User: My target is a putative nucleic acid-binding protein from Chitinophagaceae: MKVFLDINIVLDFLLKRPSFDDEAMDIFKLLYKKEIDGYLSAVSYTQIGYYLQKYVGKPAAKEILRDLNKLFTTVTVDNRVLEEALDSAIKDFDDAVQYASALSVSNLYCIITRDKKDFKSSQIIIQSPKEFINAFNH

The starting nanobody is: QVQLQESGGGLVQPGGSLRLSCAASGTSFSLFALGWYRQAPGKERELVASISPLGNTYYAESVEGRFTISRDNVKNTLYLQMNSLKPEDTAMYYCRDFISGSWGQGTQVTVSS

Modelled complex:
Amino acid sequence: MKVFLDINIVLDFLLKRPSFDDEAMDIFKLLYKKEIDGYLSAVSYTQIGYYLQKYVGKPAAKEILRDLNKLFTTVTVDNRVLEEALDSAIKDFDDAVQYASALSVSNLYCIITRDKKDFKSSQIIIQSPKEFINAFNH
Amino acid sequence: QVQLQESGGGLVQPGGSLRLSCAASGTSFSLFALGWYRQAPGKERELVASISPLGNTYYAESVEGRFTISRDNVKNTLYLQMNSLKPEDTAMYYCRDFISGSWGQGTQVTVSS
């Protein structure tokens, strides 16, 4: 099962205090066990790196980025993806790039995001973390 | 596949201090959400403290202000600094990786005069 993660789900996992009922943590458990195949845009790595350096400094940030790169399949952002994002009706350009990246993944099951209305489309299923975990566990 | 080994337990007087360590083996330690649990005789295992990949912490009310959880992603080690220890802190202490669900074998902490 192929899923594309909004950058904010990755940041929620990395930043949020651990609790027993954290859907971002539950998604990462599934990724670690290889029960789902996780996809991230290449652009998401630069944005994640910016936040990480502020929290843990550059050397530790690199180790986290390396481990994310082992855990996820990274979607390249080439001219085709950028043109798709530029032509998109999605208002926020960073979200448009993520959506266009997700469109390039064959047989993608869904995009997981907290902000479903930012990703409204008829082409890909959009699920919140809670919706995805509930559907996966049923 | 993830292996966790606790150390640093022992006998200490009330008001004393101990530092527990948990050495982890396996991949992706930097992405682990980690915690310390304890189990007193006849009681259920309880969460004492936890730490996110980026270092955000949670503490049980009974230990807040006295215990400090930390991690070293270079050494792949989780720590628990325990200060102002009380007889009620006597328990077997376990580290856990929340992502794999792995447990260590535990280290005994005994607070007694």

How does it sit?

Expert: All structures and outcomes here are computed predictions, untested by experiment. Numbering runs sequentially along each chain, not by an antibody scheme. CDR1 lies against the target helix bearing I64, D67 and L68. CDR2 meets target L14, L15 and the following loop, while CDR3 rests on target M25, F28, K29 and Y32.

User: Does the nanobody's F98->I variant retain less affinity than the starting design?

Expert: No, predicted affinity is about the same, so the start remains the parent, the design to beat. In CDR3, F98 touches target P18 and M25. I98 meets target V56 in a different pose, so this says little about the original site.

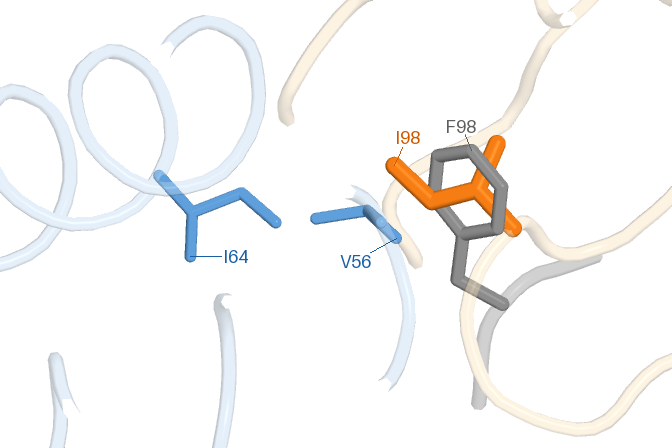
F98->I near target V56 and I64, with the old binder laid onto the new pose (old side chain gray, new orange, target blue). Only one of the repeated predictions is pictured each time, with dashes for its possible hydrogen bonds; the discussion ignores those that don't recur across predictions.

User: Does F98->Y make it a weaker binder?

Expert: Not weaker, just about equivalent in prediction, and the parent stays. Tyrosine keeps target M25 but leaves P18, which binder A33 picks up, perhaps compensating.

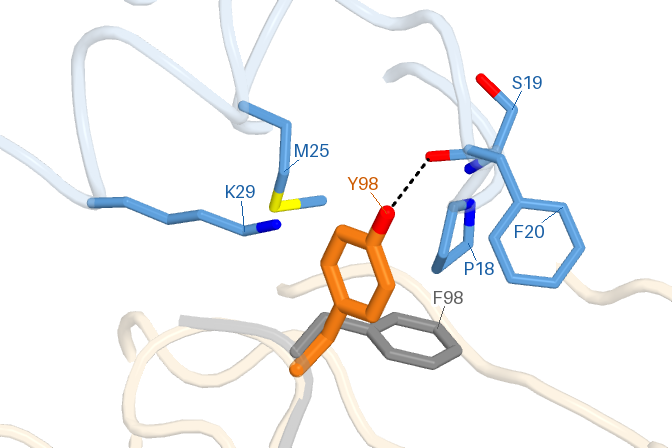
F98->Y beside target P18, F20 and M25.

User: Is it correct that L54->F outperforms the parent?

Expert: No, it is predicted to underperform badly and is dropped. In CDR2, L54 nestles among target L14, L15, L52, Y55 and V56, with a backbone-to-backbone hydrogen bond to L14. The variant cannot be placed reliably; the ring may be too bulky for this hydrophobic site.

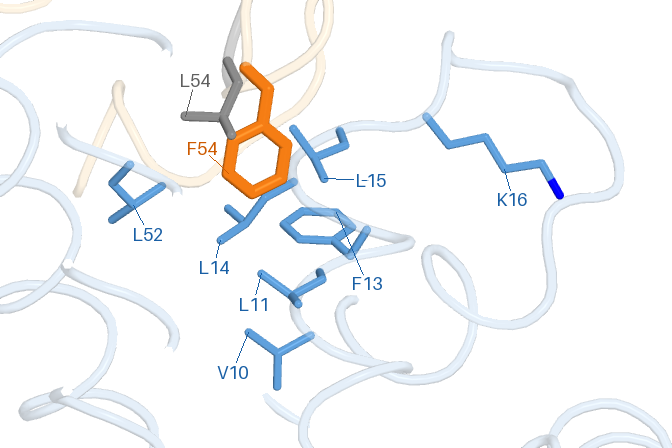
L54->F laid onto the parent's pose, near target L14, L15 and L52.

User: Does I99->F strengthen binding?

Expert: No, predicted binding gets far weaker, so I99 stays. This CDR3 residue sits against target F13, F28, K29 and Y32. No dependable pose emerges with phenylalanine, suggesting that these largely aromatic surroundings lack room for another ring.

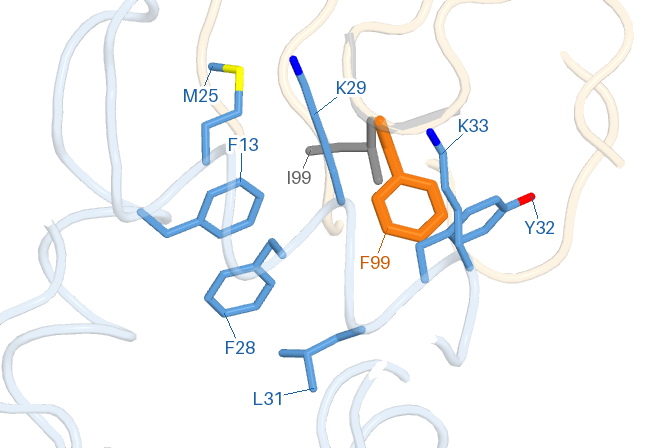
I99->F laid onto the parent's pose, near target F13, F28, K29 and Y32.

User: What does S28->F do to binding?

Expert: It strengthens predicted binding, and this variant becomes the parent. The CDR1 serine touches only target D67, whereas phenylalanine also reaches Y32, K70 and L71, plausibly burying more nonpolar surface. Nearby, binder S30 gains contact with target E63 and a backbone hydrogen bond to D67, and binder L31 reaches target L71.

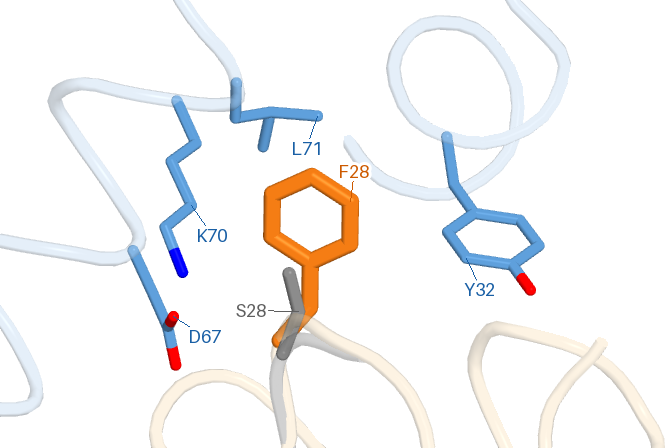
S28->F with target Y32, D67, K70 and L71.

User: Does binding survive A33->P intact?

Expert: Yes, it is predicted to improve, and the swap is carried forward. In CDR1, A33 touches only target P18; proline adds F13 and M25, and binder I99 also gains target M25. Proline may fill a hydrophobic gap while stiffening the loop.

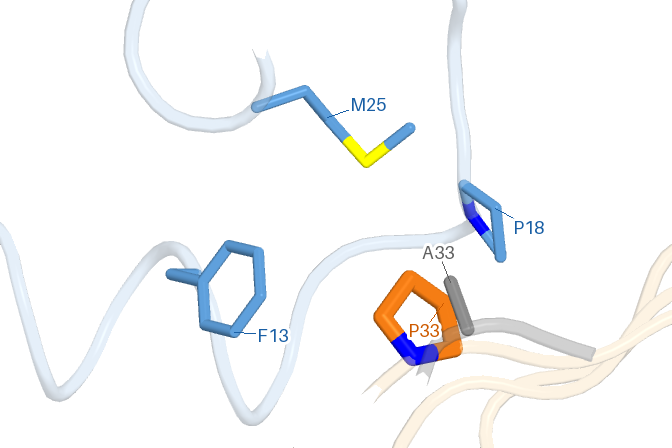
A33->P with target F13, P18 and M25.

User: Does the S30->Y variant retain less affinity than this new parent?

Expert: Yes, it is predicted to retain less and is set aside. Tyrosine keeps serine's contacts with target E63, I64 and D67 but adds none. Elsewhere, binder L31 trades target L71 for F13, binder P33 loses target M25, and binder S52 loses its hydrogen bond to target L14. The extra bulk may shift the interface.

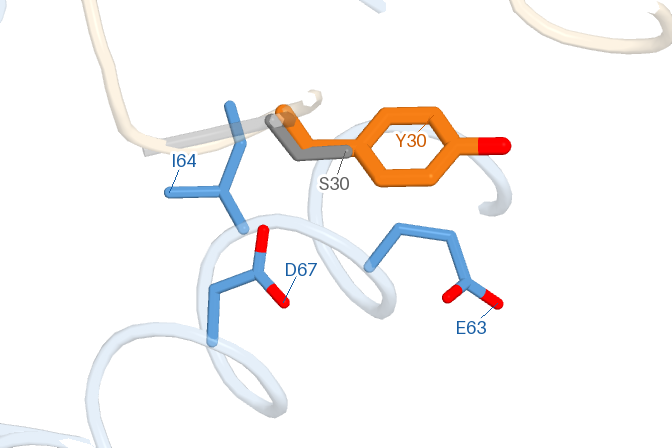
S30->Y with target E63, I64 and D67.

User: Does P33->Y make it a weaker binder?

Expert: Yes, weaker as modelled, so proline stays. Tyrosine keeps the same three partners and adds hydrogen bonds to the backbone of target F13 and K16, while binder S30 gains bonds too. But binder S52 loses its bonds to target L14 and L15, and binder L31 loses target L71, which may outweigh the gains.

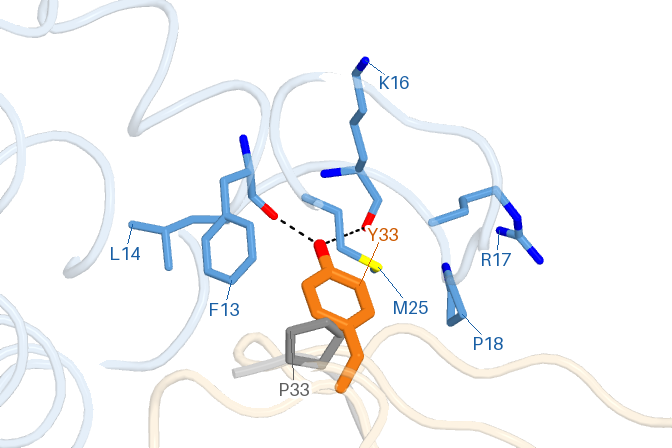
P33->Y with target F13, K16, P18 and M25.

User: Is it correct that F28->Y outperforms the parent?

Expert: No, computed performance is on par, and the parent is kept. Both rings lie against target Y32, D67, K70 and L71, so the hydroxyl appears to add little.

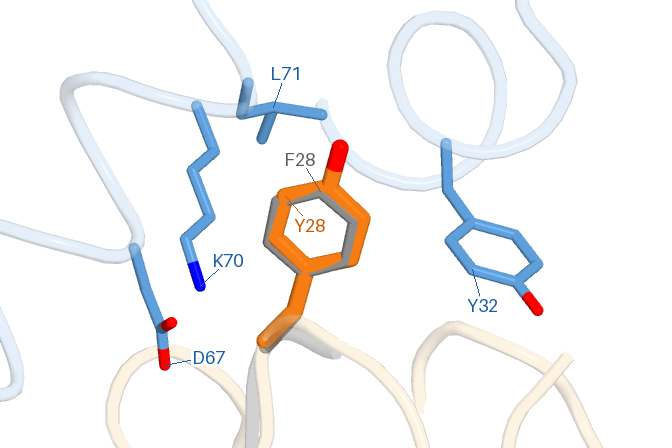
F28->Y with target Y32, D67, K70 and L71.

User: Does F29->K strengthen binding?

Expert: No, predicted binding stays about the same, and F29 remains. Either residue hydrogen-bonds to target D67 through its own backbone, which may explain why this CDR1 position tolerates such different side chains.

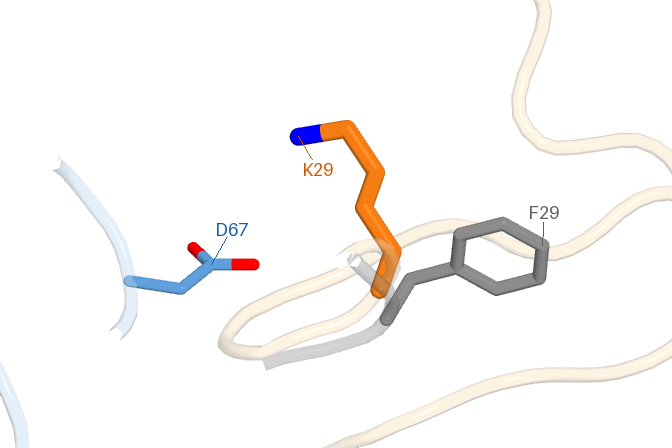
F29->K with target D67.

User: What does S52->D do to binding?

Expert: It weakens predicted binding and is discarded. In CDR2, S52 hydrogen-bonds to the backbone of target L14 and L15. Aspartate only grazes that stretch, and binder L54 loses its backbone bond to target L14. Unlike a hydroxyl, a carboxylate cannot donate hydrogen bonds to backbone carbonyls, a likely cause.

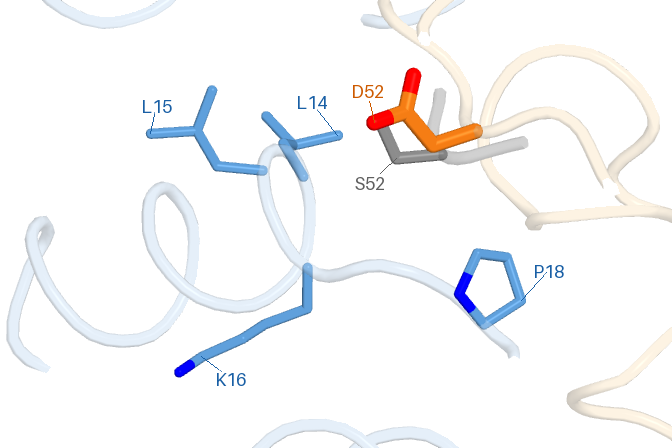
S52->D with target L14, L15, K16 and P18.

User: Does binding survive S50->T intact?

Expert: Yes, predicted binding is essentially unchanged, and the parent stands. Threonine rests on target P18 as the CDR2 serine does. Binder P33 loses target M25 at no evident cost.

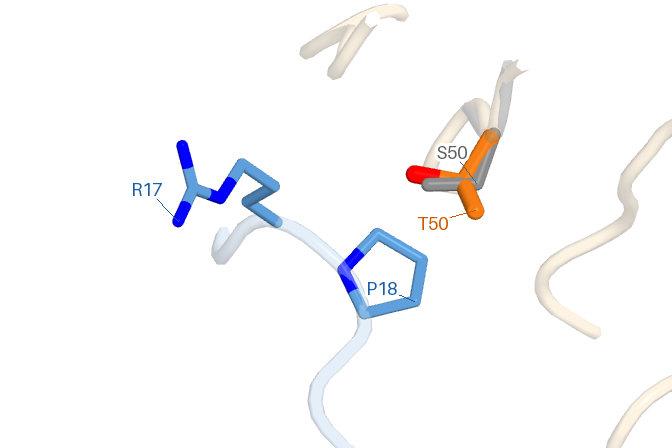
S50->T with target R17 and P18.

User: Does the S50->Q variant retain less affinity than the parent?

Expert: No, it is expected to retain about the same, so S50 stays. The longer glutamine still touches target P18, though binder N56 loses target R17. This position seems to accept polar side chains of several sizes.

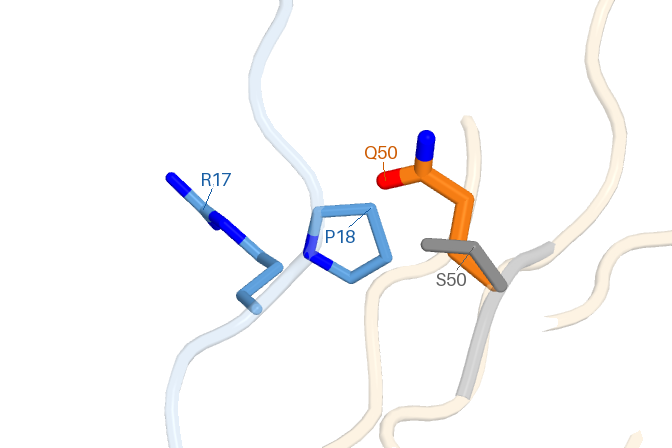
S50->Q with target R17 and P18.

User: Does F32->Q make it a weaker binder?

Expert: Yes, a far weaker one in prediction, so F32 stays. This CDR1 ring leans on target Y32, which glutamine scarcely reaches, and binder I99 also loses target M25. The contacts alone hardly explain so large a drop; the ring may also brace the binder's loops.

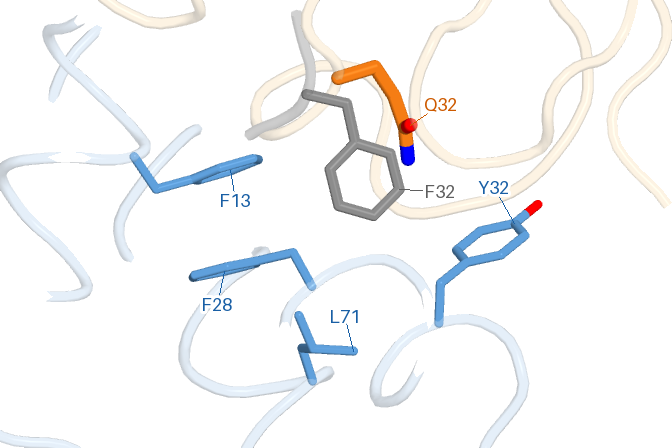
F32->Q with target F13, F28, Y32 and L71.

User: Is it correct that F28->S outperforms the parent?

Expert: No, it is predicted to underperform and is not kept. Serine holds on to target D67 but gives up Y32, K70 and L71. New hydrogen bonds from binder S28 and S30 apparently cannot replace the ring's packing.

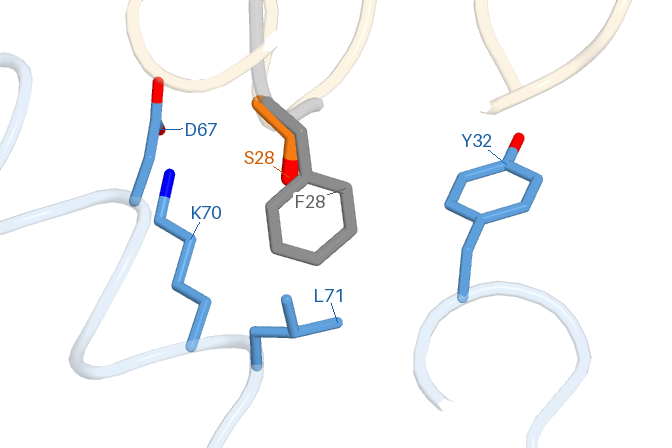
F28->S with target Y32, D67, K70 and L71.

User: Which design is best overall?

Expert: S28->F + A33->P, predicted to bind far better than the start: QVQLQESGGGLVQPGGSLRLSCAASGTFFSLFPLGWYRQAPGKERELVASISPLGNTYYAESVEGRFTISRDNVKNTLYLQMNSLKPEDTAMYYCRDFISGSWGQGTQVTVSS

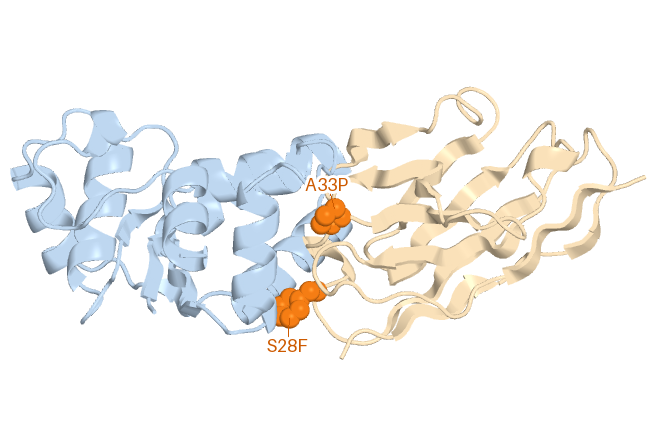
The final complex, with the target pale blue, the binder pale orange and the side chains from S28->F + A33->P as orange spheres.

User: What does this target want from a binder?

Expert: The predictions favor closely fitted hydrophobic contacts. In CDR1, that means an aromatic ring at 28 against target Y32, K70 and L71, phenylalanine at 32 beside target Y32, and proline at 33 against target F13, P18 and M25. Elsewhere, they favor keeping the binder's aliphatic L54 and I99, and its small hydrogen-bond donor S52 facing the backbone of target L14 and L15.

Binder positions 29, 50 and 98 tolerate the swaps tried, without gain. The predictions argue against phenylalanine at 54 or 99, tyrosine at 30 or 33, aspartate at 52, and removing the ring at 28 or 32, even where new hydrogen bonds appear.